Client: The target is a bacterial DUF3253 domain-containing protein: MKPAESTIRATIASLLKERGLGKTICPSEVARAIAGDTRRDWEPWMQQVRDTAAAMADEGSLQVTQRGHAVNAATAKGPIRLRLR

The starting nanobody, numbered sequentially along its chain, is: QVQLQESGGGSVQAGGSLRLSCVASGSISGINSMDWYRQAPGKQRELVAGILRMGVKLYGDFVKGRFTISRDNAKNTVYLQMDSLKPEDTAVYYCAALRFVTPTSEIEYWGHGTQVTVSS

Structure prediction before any mutation:
Amino acid sequence: MKPAESTIRATIASLLKERGLGKTICPSEVARAIAGDTRRDWEPWMQQVRDTAAAMADEGSLQVTQRGHAVNAATAKGPIRLRLR
Amino acid sequence: QVQLQESGGGSVQAGGSLRLSCVASGSISGINSMDWYRQAPGKQRELVAGILRMGVKLYGDFVKGRFTISRDNAKNTVYLQMDSLKPEDTAVYYCAALRFVTPTSEIEYWGHGTQVTVSS
């Protein structure tokens, strides 16, 4: 597993654990946790965060939704929510 | 160039505690993550704990609240407090610093490792 993917996976888990069971986060919260709050710094991370979230969903550890419906994080357009399953 | 120096390893009985330290020096601006990894004989290196530039703390699933990572920015030092140690925690513990050049390209800096041995 690549170091960036490992870091993203651990960051998703950490943020959701701190938020509490049944709560959600968005991909930009993950990107900002790794790269900082400046949009130029975190925005390039967004696709890899989405790709990693999609892999975690395929493995069954994460639920990804948009407007309450399950979606593929890697390809969905617009805001999505991540939740531990 | 970044240099990482671990200290604090040793032998303890199950249930005991150890505190690992990692001092970073050199060109440390731009580091995104300071981490602890471990490698037991015959196993792959695995993430124990990390602390991101923005302060988010990461833990491997096996930690289950037993370890705590912290950072002292004035000393460029990251600590791993290890409590309730078990024999399966026996491993070489490595300090690592990760700099992400891009989200898909990274530079890794590694310490020499410090042995932790937990006897039953």

Consultant: All structures and binding changes here are computed predictions, unconfirmed by measurement.

Client: The first mutant is V56->I in the binder's CDR2, where valine rests against target L15. What's the binding verdict?

Consultant: Unfavorable: far weaker predicted binding than the starting design. No reliable bound arrangement emerges, so contacts cannot explain why one extra carbon costs so much.

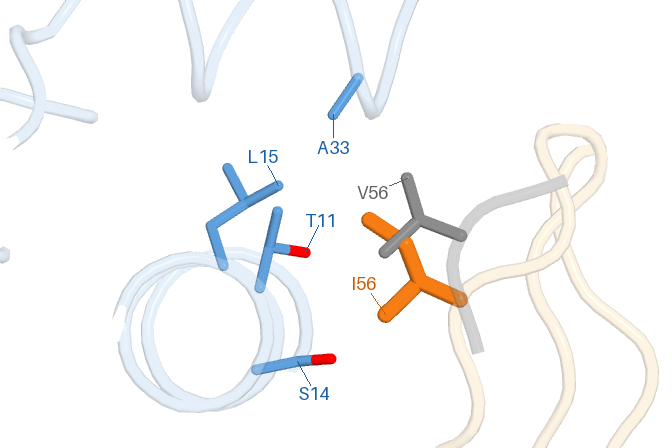
V56->I near target T11, S14, L15 and A33, with the old side chain gray, the new one orange and target residues blue. Only one of the repeated predictions is pictured each time, with dashes for its possible hydrogen bonds; the text counts only contacts that most of the models share.

Client: In CDR2, L52 touches target T11, A33 and I34, while L58 touches target A10 and T11. Does L52->Q + L58->H tighten or loosen the modelled complex?

Consultant: It loosens it greatly, leaving no trustworthy placement. Polar side chains probably suit this largely nonpolar patch poorly, though neither substitution can be blamed alone.

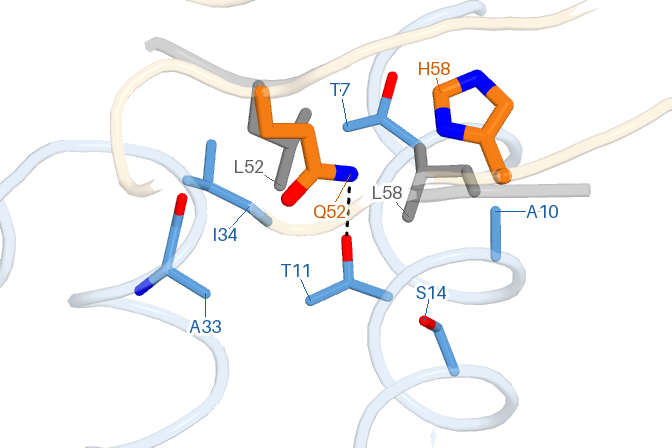
L52->Q + L58->H beside target A10, T11, A33 and I34.

Client: L52->A + E108->Y shortens that same L52 and replaces a CDR3 glutamate grazing target P3. True or false: binding changes very little.

Consultant: False; predicted binding deteriorates. A52 makes no lasting contact, and Y108 still only grazes P3. The binder shifts: its V56 reaches target A10, but its M54 leaves target G36 and its K57 backbone loses a hydrogen bond to target S14. Lost leucine packing is a plausible cause.

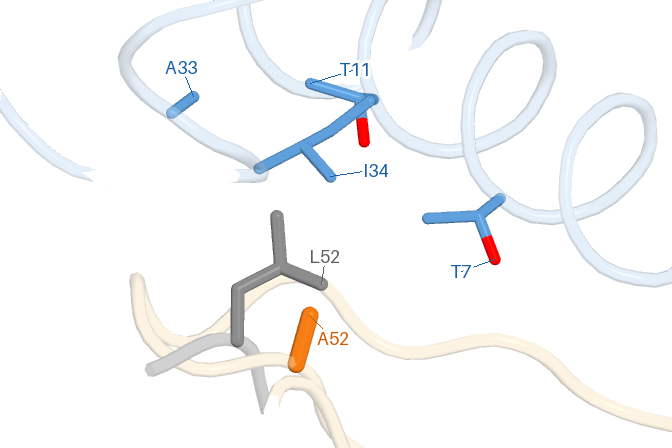
L52->A beside target T7, T11, A33 and I34.

Client: CDR2's M54 lies against target A33 and G36. In which direction does M54->T push binding?

Consultant: Upward, in the prediction, making this mutant the incumbent, the design that further substitutions build on. T54 keeps the A33 contact and hydrogen-bonds to its backbone, while binder E108 settles against target P3. A short hydroxyl-bearing side chain seems to suit the backbone at this helix end.

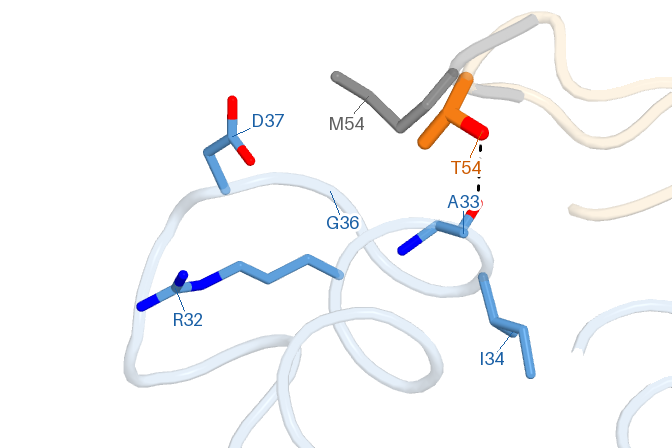
M54->T beside target R32, A33, I34 and G36.

Client: Binder L58 touches target A10 and T11, and CDR3's F100 touches target A4 and W45. Does L58->P + F100->V bind less or more avidly than the incumbent?

Consultant: Far less avidly, by prediction, with no dependable docking. Proline may distort the backbone and valine may remove aromatic packing, but their effects are not separated.

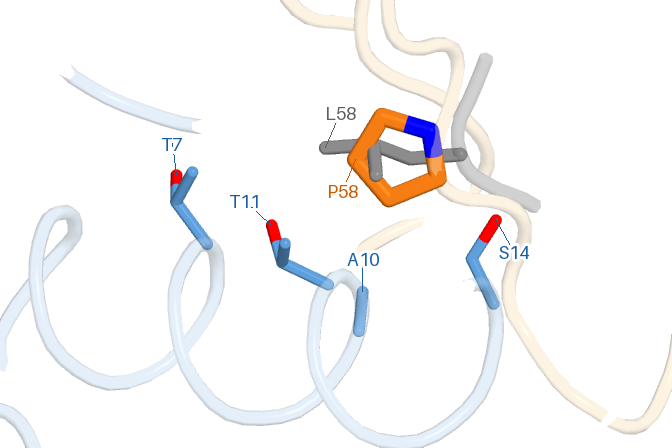
L58->P beside target T7, A10, T11 and S14.

Client: CDR2's Y59 has no stable target contact, and CDR3's T104 only brushes target Q48. What's the verdict on Y59->F + T104->Y?

Consultant: Favorable: stronger predicted binding, so both join the incumbent. F59 just brushes target A10. Y104 lies against Q48 and hydrogen-bonds to its backbone, and binder P103 also gains packing there. The longer reach of tyrosine may help, though the credit belongs to the pair.

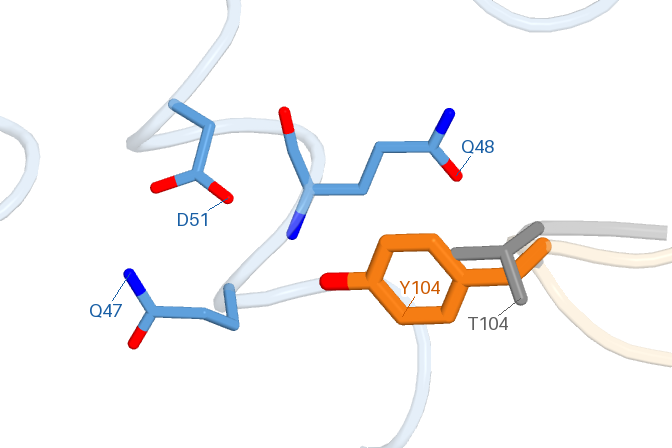
T104->Y beside target Q47, Q48 and D51.

Client: CDR2's R53 now has no persistent contact, while binder Y104 holds target Q48. Does R53->L + Y104->W tighten or loosen the complex?

Consultant: It loosens the modelled complex. L53 also lacks a steady partner, W104 merely skims target P44 and Q48, and binder V56 loses a contact with target A33. Losing the tyrosine's hold may matter, but so may removing the arginine's charge.

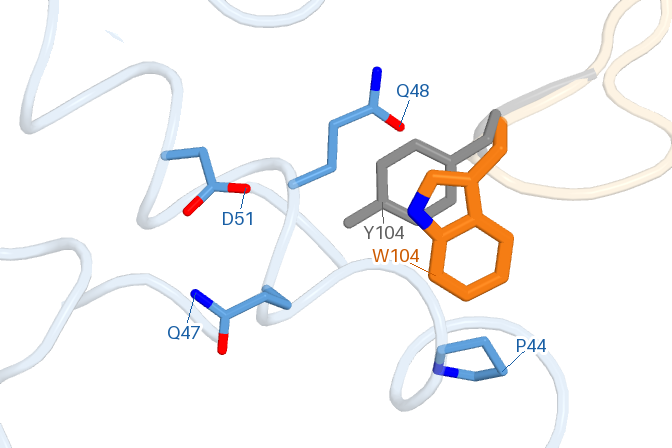
Y104->W beside target P44, Q47, Q48 and D51.

Client: CDR3's L98 sits against target P3. True or false: L98->I changes binding very little.

Consultant: True, as predicted, and the incumbent stays. I98 hardly reaches P3, but binder F100 gains contact there, perhaps compensating. Binder L58 leaves target T7, and target Q48 loses its packing with binder P103 and its hydrogen bond with binder Y104, at no evident net cost.

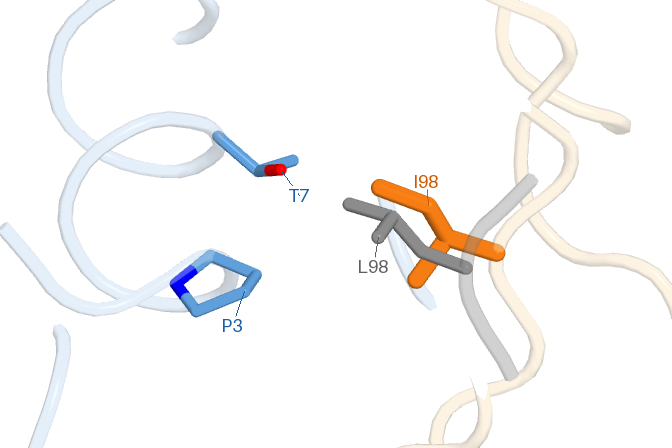
L98->I beside target P3 and T7.

Client: The incumbent's L52 leans on target I34. In which direction does L52->E push binding?

Consultant: Sharply downward in the model, with no convincing bound position. Burying a charge against a nonpolar side chain is probably costly, consistent with the losses in the mutants carrying glutamine or alanine here.

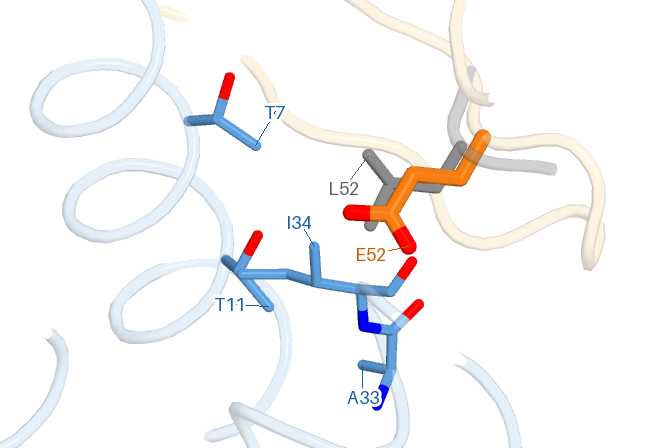
L52->E, laid onto the earlier design's pose, beside target T7, T11, A33 and I34.

Client: Binder T54 touches and hydrogen-bonds to target A33, and CDR3's E106 skims target K2, P3 and A4. Does T54->S + E106->F bind less or more avidly?

Consultant: Far less avidly, the prediction says. S54 keeps both A33 interactions, and F106 rests on P3. Binder L52 gains target T11 and A33, but binder V56 loses A33, and binder L58 and F100 both lose target T7. That rearrangement may hurt, though it does not clearly explain so large a drop.

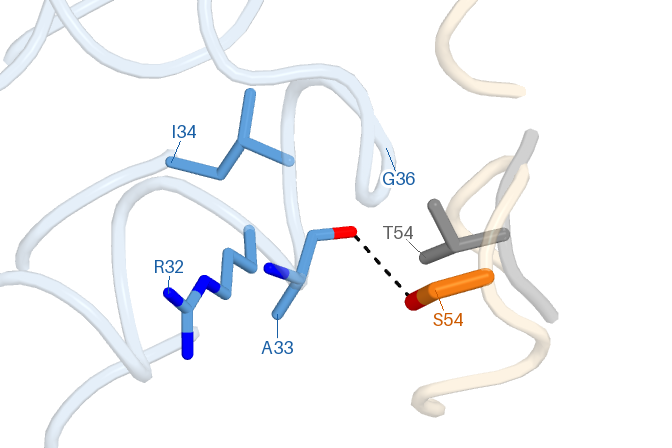
T54->S beside target R32, A33, I34 and G36.

Client: Binder F100 nestles among target A4, T7 and W45. What's the verdict on F100->W?

Consultant: Unfavorable: weaker computed binding. W100 meets target I34 and W45, while binder P103 and Y104 lose their hydrogen bonds to target Q48, and Y104 its packing too. Binder D61 gains a salt bridge to target K17, and binder E106 engages A4, but these do not compensate. The larger ring probably displaces CDR3.

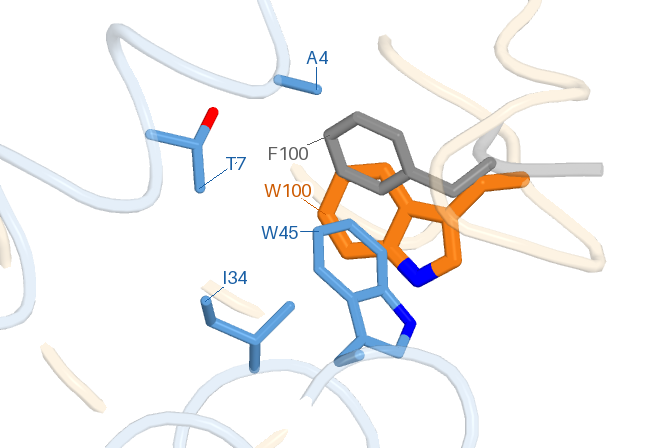
F100->W beside target A4, T7, I34 and W45.

Client: Binder Y104 lies along target Q48 and bonds to its backbone. Does Y104->I tighten or loosen the complex?

Consultant: It loosens it in the model. I104 still touches Q48 and hydrogen-bonds to it through its own backbone. In this incumbent, that seems a poorer arrangement than the one tyrosine's side chain offers.

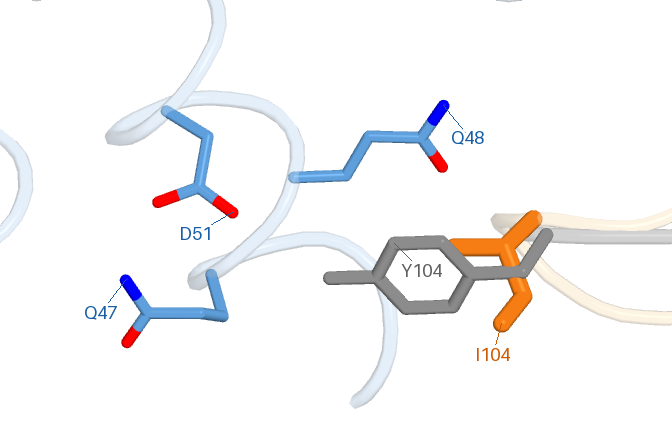
Y104->I beside target Q47, Q48 and D51.

Client: T54->L removes the binder hydroxyl that bonds to the backbone of target A33. True or false: binding changes very little.

Consultant: False; computed binding deteriorates. L54 touches target G36 instead. Binder N32 and R53 gain hydrogen bonds to the target backbone and binder L52 reaches A33, but binder L58 loses target T7 and binder Y104 its bond to target Q48. Like methionine, leucine cannot supply threonine's hydrogen bond, which likely explains the loss.

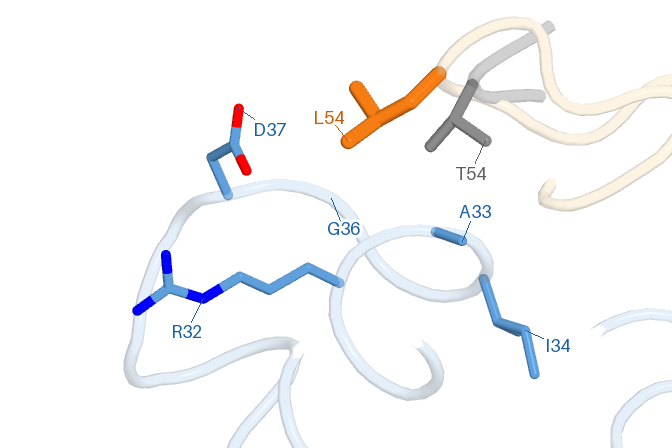
T54->L beside target A33, I34, G36 and D37.

Client: Binder L58 covers target T7, A10 and T11. In which direction does L58->K push binding?

Consultant: Steeply downward, by prediction. K58 hydrogen-bonds to T7 and touches A10 but gives up T11, and binder Y104 loses its bond to target Q48. A charged, flexible chain apparently cannot replace leucine's nonpolar fit on this helix face.

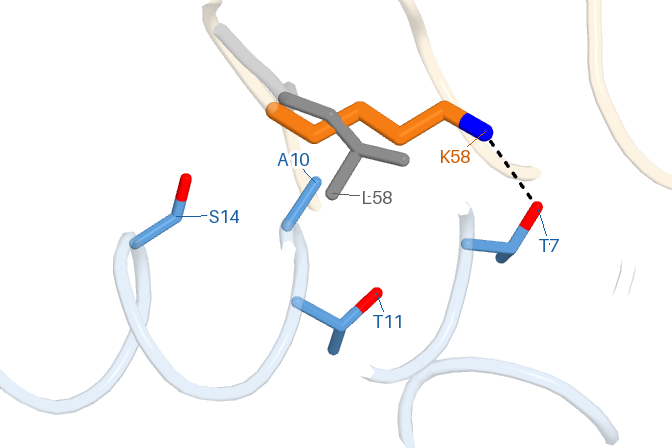
L58->K beside target T7, A10, T11 and S14.

Client: Binder L98 contacts target P3. Does the L98->F mutant bind less or more avidly than the incumbent?

Consultant: About equally avidly in the model, so leucine stays. F98 keeps the P3 contact, and binder F100 joins it. Taken with isoleucine, this suggests a position tolerant of different hydrophobic shapes.

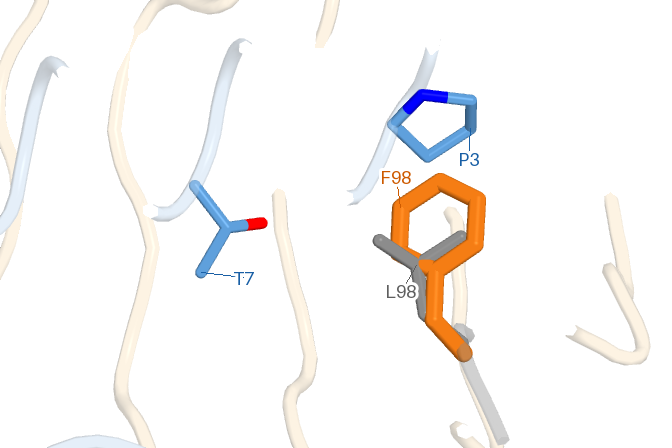
L98->F beside target P3 and T7.

Client: The incumbent's V56 touches target A33. What's the verdict on V56->W?

Consultant: Favorable: stronger predicted binding, and this becomes the incumbent. W56 keeps A33 and extends to target L15 and E18, so the broad, flat ring probably bridges the two helices. Size alone is an unlikely explanation, since isoleucine fares so poorly here, albeit in the starting design.

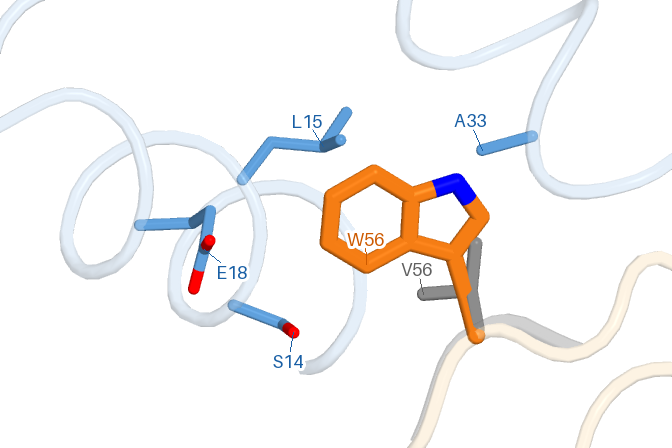
V56->W beside target S14, L15, E18 and A33.

Client: With W56 in place, binder Y104 still touches and hydrogen-bonds to target Q48. Does Y104->I now tighten or loosen the complex?

Consultant: Neither; modelled binding is about unchanged, and the incumbent stays. I104 only grazes Q48. The contacts do not explain why the earlier penalty disappears, but the tyrosine's value seems to depend on the rest of the binder.

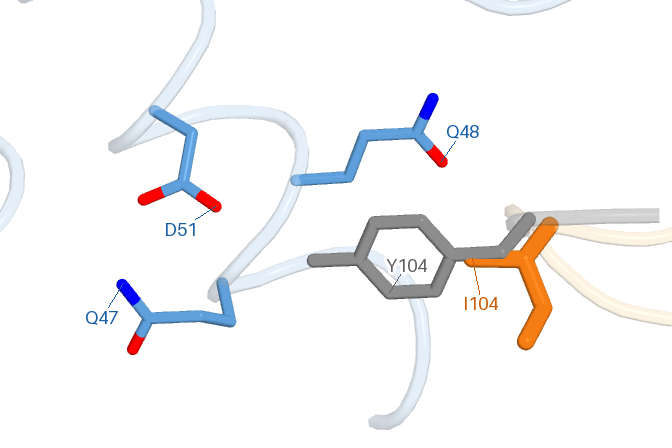
Y104->I near target Q47, Q48 and D51.

Client: Y104->E + E106->S replaces that tyrosine on target Q48 and a binder glutamate resting on target P3. True or false: binding changes very little.

Consultant: False; predicted binding improves, and both substitutions are kept. E104 only brushes target K2 and Q48, S106 has no lasting contact, and binder P103 loses its backbone hydrogen bond to Q48. These contacts do not explain the gain. Moving the negative charge might suit K2, but that is conjecture, and neither substitution is tested alone.

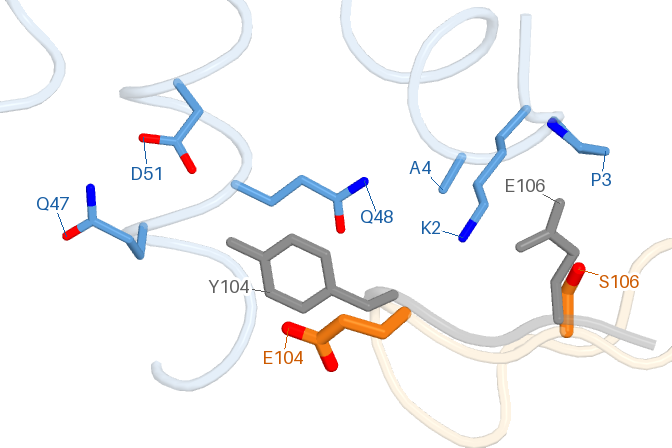
Y104->E + E106->S beside target K2, P3, A4 and Q48.

Client: Which design is best overall?

Consultant: The one carrying M54->T + V56->W + Y59->F + T104->E + E106->S. It is predicted to bind far better than the start, with a confidently modelled interface: QVQLQESGGGSVQAGGSLRLSCVASGSISGINSMDWYRQAPGKQRELVAGILRTGWKLFGDFVKGRFTISRDNAKNTVYLQMDSLKPEDTAVYYCAALRFVTPESSIEYWGHGTQVTVSS

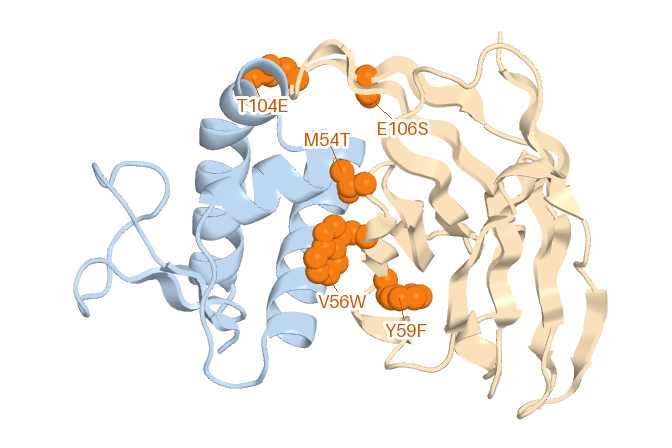
The final complex, with the target pale blue, the binder pale orange and side chains that differ from the start as orange spheres.

Client: What does this target want from a binder?

Consultant: The predictions favor a mostly hydrophobic CDR2 against the target's helices: leucine at 52 on target I34, leucine at 58 on target T7, A10 and T11, and tryptophan at 56 across target L15, E18 and A33. Hydrogen bonds complete that surface, from threonine at 54 to the backbone of target A33 and from the binder's K57 backbone to target S14.

In CDR3, they favor phenylalanine at 100 against target A4, T7 and W45, with binder P103 lying on target P44, W45 and Q48. Position 98 accepts several hydrophobic side chains. Glutamate at 104 with serine at 106 is favored as a pair, despite little direct contact.

They argue against charged or polar replacements at 52 and 58, leucine at 54, isoleucine at 56 and tryptophan at 100. Mutants that shrink 52 or 100 or put proline at 58 also lose, as does serine at 54 with phenylalanine at 106, though all of that evidence comes from paired substitutions.